The starting design is a 124-residue nanobody set against an HTH arsR-type domain-containing protein. Its CDR3 runs along a target strand, pairing backbone to backbone, while CDR1 and CDR2 meet the nearby loops.

Target sequence: MTSITTDRRVEIIKALAHPVRLEIAQSLADGPRCVSDFVEKFGCDMSTVSKHLTLMRKAGWVSCEKKGLQVYYQLSCECLPTFLRCIESIGEDTSACDC

Starting nanobody: EVQLVESGGGVVQPGGSLRLSCAASGFSLSTSNNYWYRQAAGIERELIASITRGGRTKYVDSVKGRFTISRDNSENTMYLQMNSLRAEDTGLYYCAAWEFKYEGGYPGYGSLYWGQGTLVTVSS

Here is the predicted structure of the unmutated complex.
Amino acid sequence: MTSITTDRRVEIIKALAHPVRLEIAQSLADGPRCVSDFVEKFGCDMSTVSKHLTLMRKAGWVSCEKKGLQVYYQLSCECLPTFLRCIESIGEDTSACDC
Amino acid sequence: EVQLVESGGGVVQPGGSLRLSCAASGFSLSTSNNYWYRQAAGIERELIASITRGGRTKYVDSVKGRFTISRDNSENTMYLQMNSLRAEDTGLYYCAAWEFKYEGGYPGYGSLYWGQGTLVTVSS
Repeated sequence: MTSITTDRRVEIIKALAHPVRLEIAQSLADGPRCVSDFVEKFGCDMSTVSKHLTLMRKAGWVSCEKKGLQVYYQLSCECLPTFLRCIESIGEDTSACDC
Repeated sequence: EVQLVESGGGVVQPGGSLRLSCAASGFSLSTSNNYWYRQAAGIERELIASITRGGRTKYVDSVKGRFTISRDNSENTMYLQMNSLRAEDTGLYYCAAWEFKYEGGYPGYGSLYWGQGTLVTVSS
């Protein structure tokens, strides 16, 4: 099997490096969501939310389905919620991440 | 034609058990993420259990330890084993699946499918 390049790995990680995209990932851990749900919950406009989701999709973090005027998203990476919990523990008065 | 068909619902006493089935046709459950939702009267549908295509499971706190989601890839069917049932578990239970569709070797797209629901009534 061919592994992905270091440059590609960096690109994938960078797709999570934004407050909105971290919140999107957290929300999708609870199942599929449509774009309008994110607009309503986060207070970002549709174009901003869509740009974030597209970046995450191209990196391989999420997948989408366009159903008429609505676009639904789901996590493609099942380990992402665990990774996010690991990040959260780094700044706490606790032991190291136990992933 | 894609279909998800739930079965196994019924009336049961508190403390009893039921096993729900969700048979899939037109796509493979083994390459999808699969879900059970429930809807009580007058309440929004809630996700209660999930199993990813890689087999990782997740449950909401209210069913954790009592319900078990599983998948039989050879039968293309997923299940919800419900034990220690309570009155508040009464509702319409839906299965759902996100079928991943690959473009250029990665799953950037998908389709969300829903079943029609099976009724579970827990009454004393």

All structures and binding effects here are computed predictions, not measurements. Residues are numbered sequentially along each chain, not by an antibody scheme.

At the center, the binder's Trp98 lies against target Pro32, Ser63, Cys64 and Tyr72 through Gln74, flanked by the binder's Tyr35 and Phe100. Binder Gly108 and Gly110 form backbone hydrogen bonds with target Cys64. Around this core lie the target's charged Asp30, Arg57, Glu65 and Glu78. Every mutation is in the binder.

## Round 1: Tyr35Trp

Tyr35Trp is predicted to be strongly affinity-enhancing. Tyrosine touches target Pro32 and hydrogen-bonds to Gln74; tryptophan gives up that bond but covers Gly31, Pro32 and Gln74. The broader ring probably fits this surface better, despite lost contacts at binder Phe100 and Pro107. This becomes the best design so far.

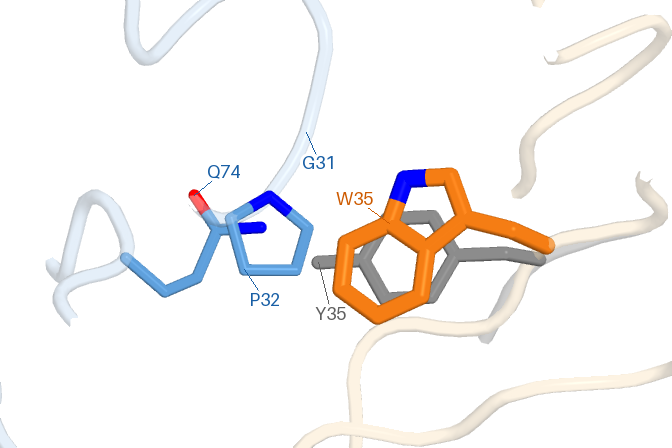
Tyr35Trp beside target Gly31, Pro32 and Gln74, with the old side chain gray, the new one orange and target residues blue. These views use one predicted model apiece and draw its polar contacts as dashes; the text goes by what most predictions agree on, which may be fewer bonds.

## Round 2: Gly110Asp and Ser111Tyr

The predicted effect of Gly110Asp with Ser111Tyr is severely detrimental. The original residues hydrogen-bond to target Cys64 and Glu65, whereas the variant cannot be placed reliably. Added bulk may disrupt the strand pairing, though neither mutation can be blamed individually.

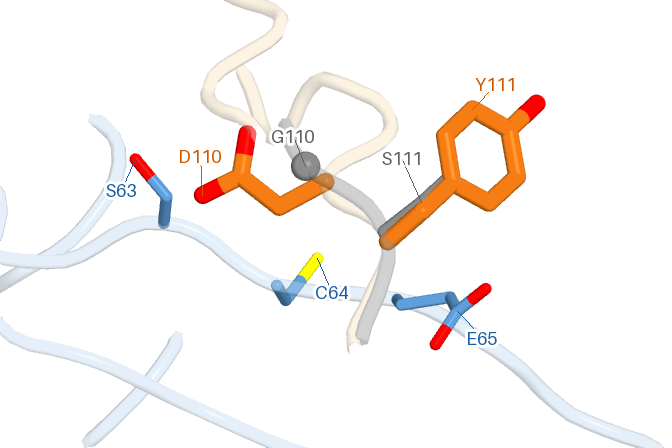
Gly110Asp and Ser111Tyr, laid onto the earlier pose, near target Ser63, Cys64 and Glu65.

## Round 3: Trp98Thr

The Trp98Thr variant is expected to lose much of its affinity. Tryptophan spans two target strands and Pro32, but threonine only grazes Gln74, and the nanobody sits differently. A small side chain apparently cannot anchor this site.

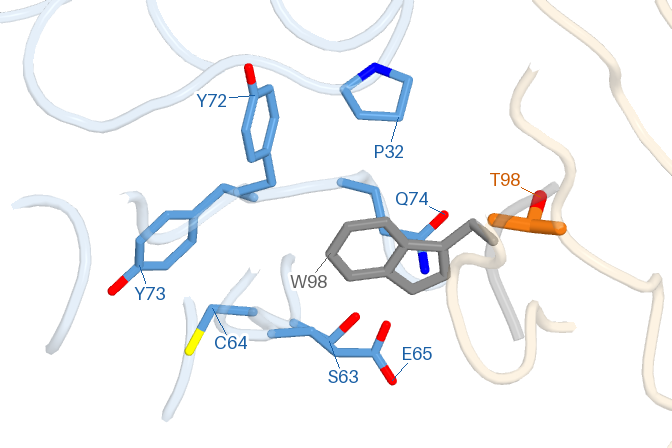
Trp98Thr among target Pro32, Ser63, Cys64, Tyr72, Tyr73 and Gln74.

## Round 4: Lys58Met and Tyr109Asp

The model estimates that Lys58Met with Tyr109Asp greatly diminishes binding. Binder position 58 only brushes target Ala29 and Asp30, before and after. Aspartate at 109 forms a salt bridge with target Arg57 but loses tyrosine's packing against Arg57 and Cys64. That may be a poor trade, although the two mutations are not separated here.

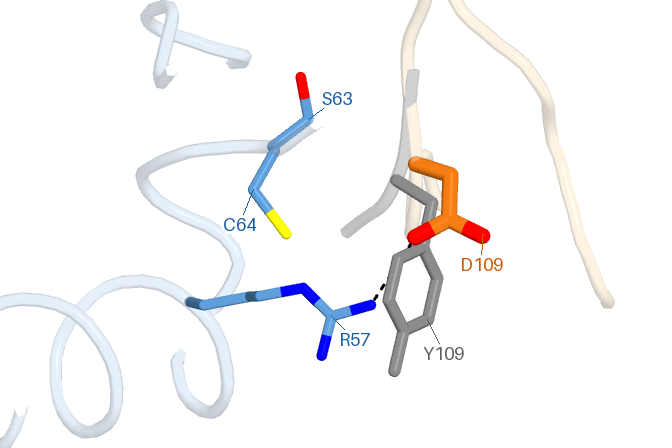
Tyr109Asp beside target Arg57, Ser63 and Cys64.

## Round 5: Trp35Tyr and Tyr109Arg

Trp35Tyr with Tyr109Arg is computed to be strongly affinity-reducing, and no dependable pose emerges. The pair removes the favored tryptophan from target Gly31, Pro32 and Gln74 and puts a positive charge where tyrosine meets target Arg57. Both changes plausibly hurt.

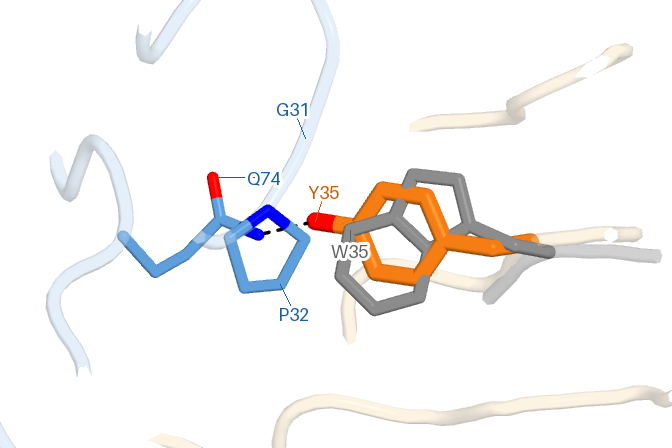
Trp35Tyr beside target Gly31, Pro32 and Gln74.

## Round 6: Arg56Ile and Gly108Gln

The modelled effect of Arg56Ile with Gly108Gln on binding is favorable. Isoleucine still rests against target Glu78, without arginine's salt bridge. Glutamine preserves the backbone bond to target Cys64 and adds packing and a hydrogen bond with Arg57, while binder Pro107 regains its bond to target Ser76. These additions may explain the gain, but neither mutation is tested alone. Both join Trp35 in the best design so far.

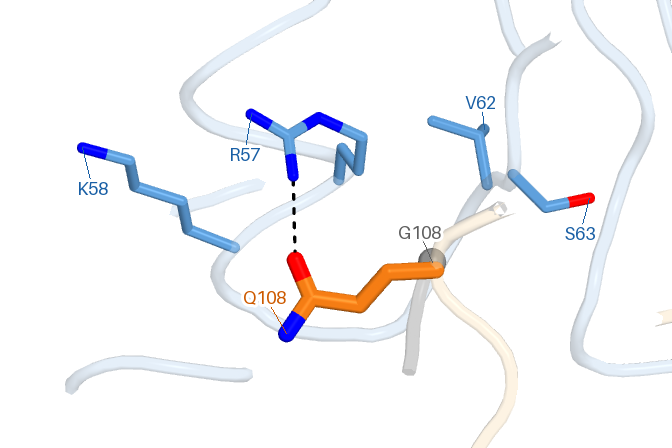
Gly108Gln near target Arg57, Lys58, Val62 and Ser63.

## Round 7: Gly110Gln

The Gly110Gln variant is expected to bind far more weakly. Glycine pairs with the backbone of target Cys64, and with glutamine no convincing placement is found. Together with round 2, this suggests that position 110 needs glycine's small size or backbone freedom.

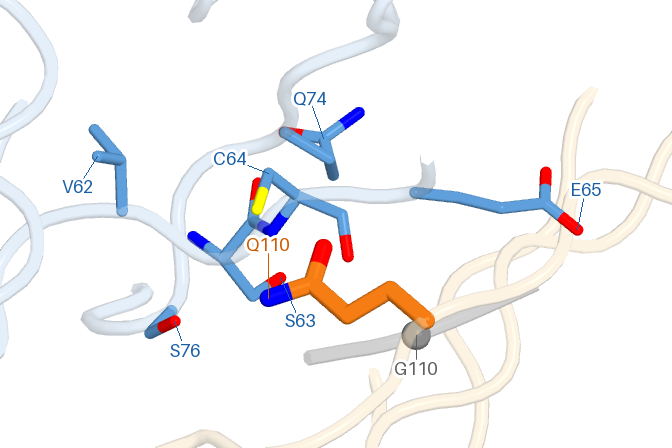
Gly110Gln, laid onto the earlier pose, near target Ser63, Cys64 and Glu65.

## Round 8: Gln108Glu

The model estimates that Gln108Glu leaves binding about the same. The hydrogen bond to target Arg57 becomes a salt bridge, while packing there and the backbone bond to Cys64 persist. Neighboring contacts shift, but a formal charge seems to add little. Gln108 stays.

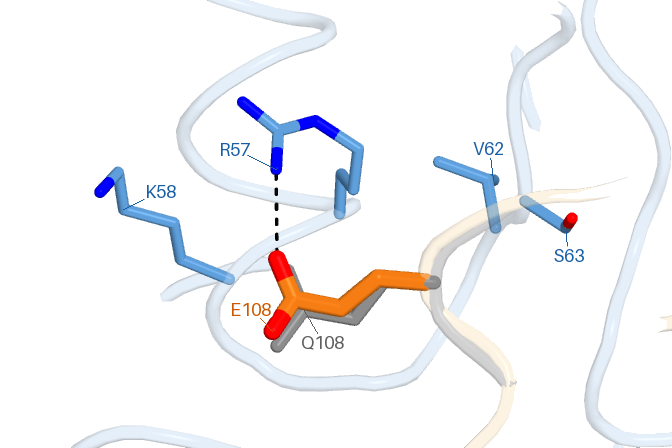
Gln108Glu near target Arg57, Lys58, Val62 and Ser63.

## Round 9: Phe100Asp

Phe100Asp is predicted to be sharply affinity-reducing. Phenylalanine covers target Ser63, Leu75 and Ser76, whereas aspartate offers only a hydrogen bond to Ser63. New bonds from binder Tyr106 to target Arg8 and Lys58 do not rescue it. Lost packing and the cost of stripping water from a carboxylate are likely causes.

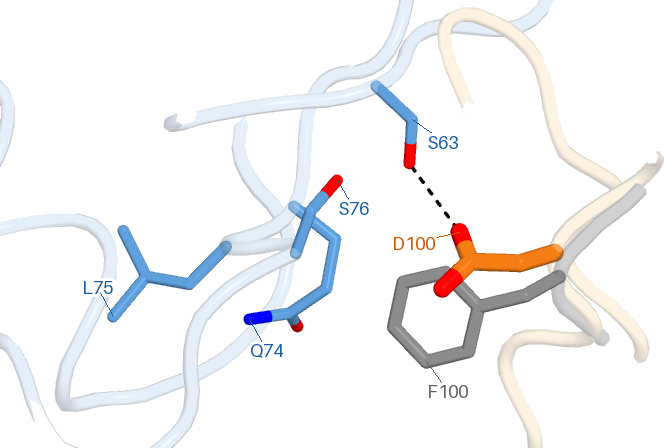
Phe100Asp beside target Ser63, Gln74, Leu75 and Ser76.

## Round 10: Trp35Met

The computed effect of Trp35Met on binding is detrimental. Methionine reaches target Pro32 but no longer Gly31 or Gln74. Hydrophobicity alone appears not to replace a broad, flat ring.

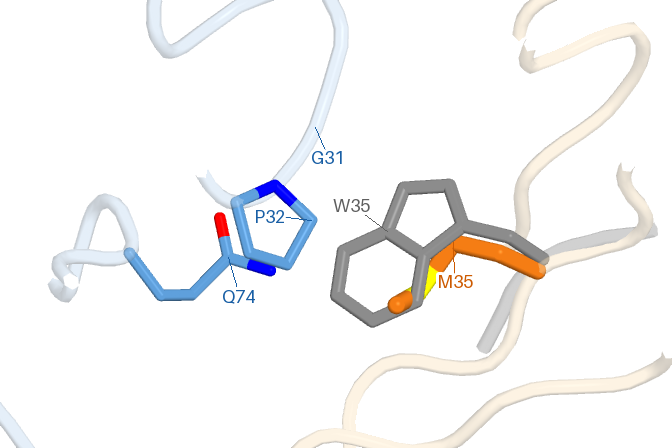
Trp35Met beside target Gly31, Pro32 and Gln74.

## Round 11: Asn33Leu and Tyr109His

The variant with Asn33Leu and Tyr109His is expected to suffer a large loss of affinity. Beforehand, the asparagine skims target Gln74 and Leu75, and the tyrosine bonds to Arg57 and touches Cys64. Afterward the pose is too uncertain to show which change matters.

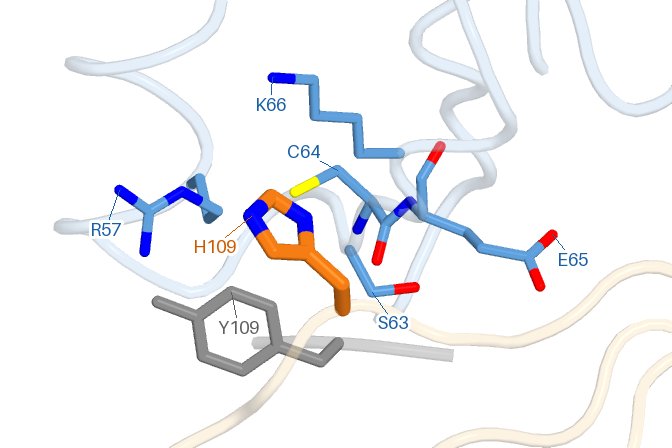
Tyr109His, laid onto the earlier pose, near target Arg57, Ser63 and Cys64.

## Round 12: Thr52His and Ser111Arg

The model estimates that Thr52His with Ser111Arg diminishes binding. Histidine stays against target Glu78 but lacks threonine's hydrogen bond, while arginine replaces serine's bond to target Glu65 with packing and a salt bridge. Binder Ile56 and Lys58 also lose their holds on target Glu78 and Asp30. The CDR2 losses may outweigh the new charge pair.

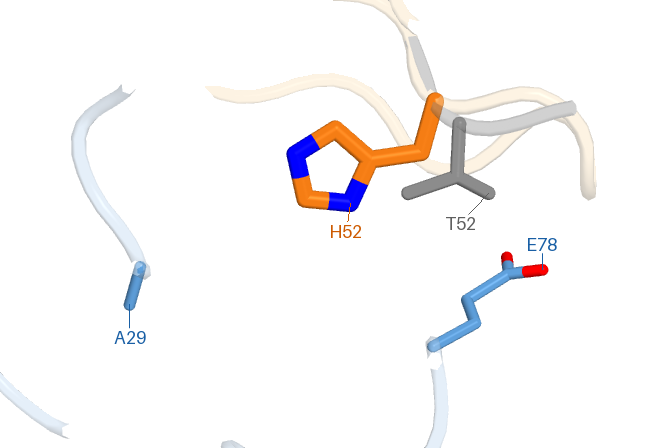
Thr52His near target Ala29 and Glu78.

## Round 13: Asn33His

Asn33His is predicted to be affinity-reducing. Both side chains make only marginal contact with target Gln74 and Leu75, so the contacts do not explain the loss.

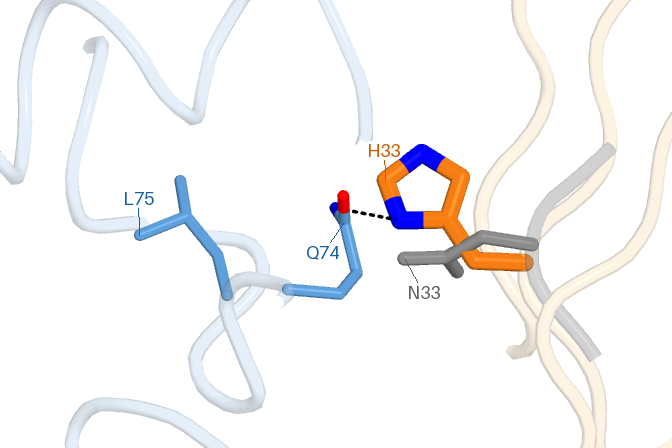
Asn33His near target Gln74 and Leu75.

## Round 14: Tyr109Arg

The modelled effect of Tyr109Arg alone is detrimental. Tyrosine's hydrogen bond to target Arg57 and packing against Cys64 give way to glancing contact with Ser63 and Cys64. Binder Ser111 also loses its bond to target Glu65. Repulsion between the two arginines may contribute.

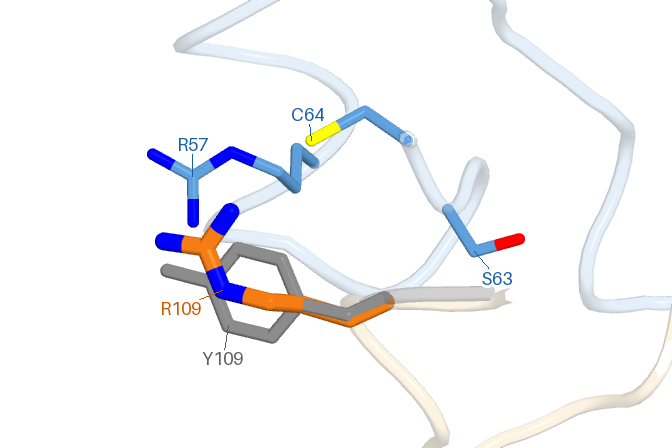
Tyr109Arg beside target Arg57, Ser63 and Cys64.

## Round 15: Trp35Ser

The Trp35Ser variant is expected to lose a great deal of affinity. Contact with target Gly31, Pro32 and Gln74 disappears at this position, and extra packing by other binder residues does not compensate. Tryptophan, methionine and serine thus rank in order of how much of this patch they cover.

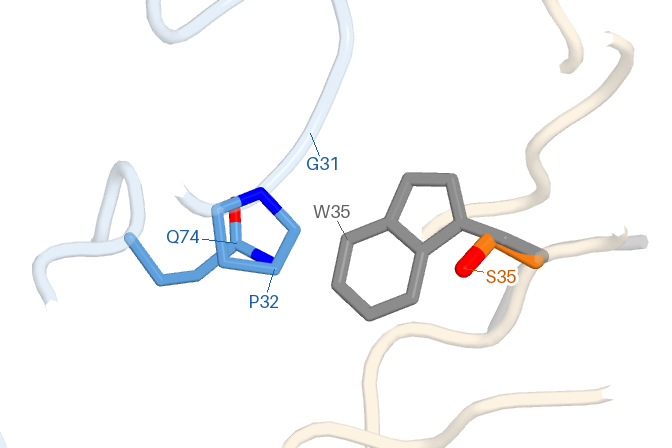
Trp35Ser beside target Gly31, Pro32 and Gln74.

## Round 16: Trp98Tyr

The model estimates that Trp98Tyr greatly weakens binding. Tryptophan combines extensive packing with a hydrogen bond to target Ser63, while the tyrosine variant has no trustworthy pose. The site seems to need the indole's particular shape, beyond simple aromaticity.

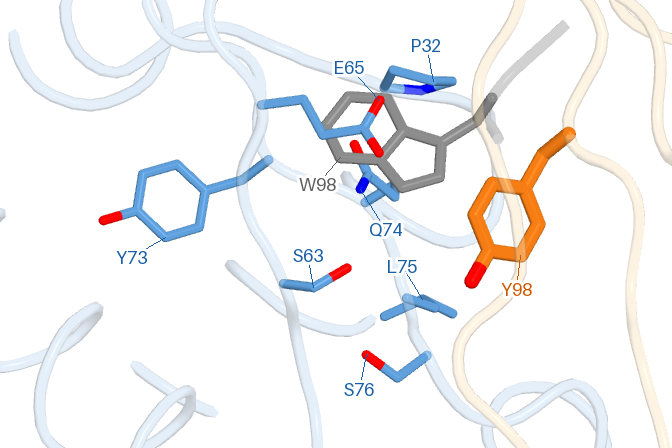
Trp98Tyr among target Pro32, Ser63, Tyr73 and Gln74.

## Round 17: Trp98Gln

Trp98Gln is computed to be strongly affinity-reducing, again with no reliable placement. Glutamine can donate a hydrogen bond, as tryptophan does to target Ser63, but probably cannot replace the ring's packing across both strands.

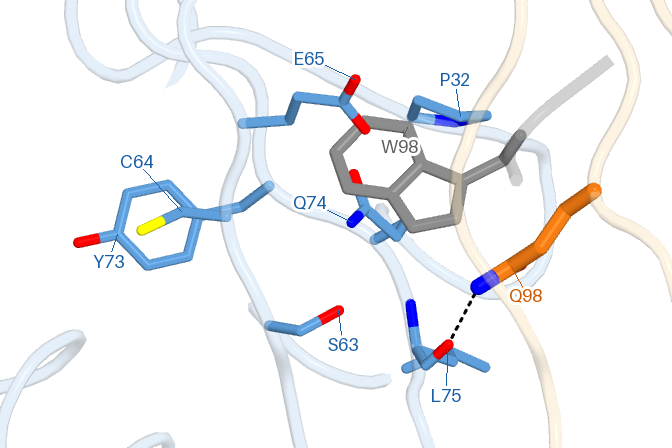
Trp98Gln among target Pro32, Ser63, Cys64, Tyr73 and Gln74.

## What the target favors

The best design overall comes from round 6 and carries Tyr35Trp, Arg56Ile and Gly108Gln. It is predicted to bind far better than the start, with moderate confidence in the modelled interface.

Final nanobody: EVQLVESGGGVVQPGGSLRLSCAASGFSLSTSNNWWYRQAAGIERELIASITRGGITKYVDSVKGRFTISRDNSENTMYLQMNSLRAEDTGLYYCAAWEFKYEGGYPQYGSLYWGQGTLVTVSS

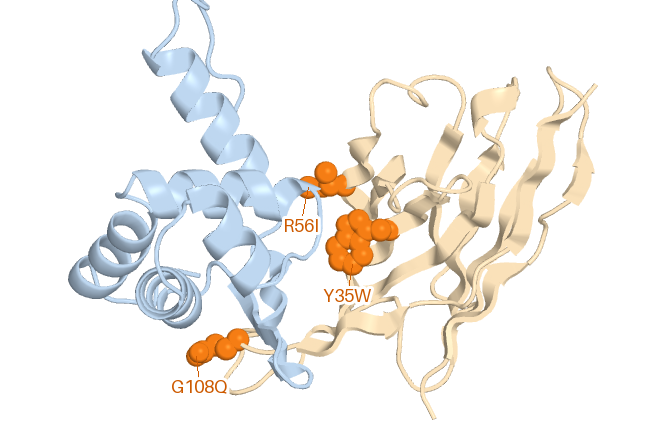
The final complex, with the target pale blue, the binder pale orange and the side chains that differ from the start as orange spheres.

The predictions favor an aromatic core on the binder: Trp98 across the target's strands, Trp35 over target Gly31, Pro32 and Gln74, and Phe100 against target Ser63, Leu75 and Ser76. Beside it, they favor backbone pairing with target Cys64, with glycine kept at binder position 110. Target Arg57 is best met by tyrosine at binder position 109 and glutamine or glutamate at 108. Isoleucine is accommodated at 56, and asparagine is preferred to histidine at 33.

The changes to avoid are shrinking the core aromatics, adding bulk at 110, and replacing Phe100 or Tyr109 with a charged residue. No variant that gains a salt bridge improves predicted binding, so this surface appears to reward close packing and intact backbone bonds more than added charge pairs.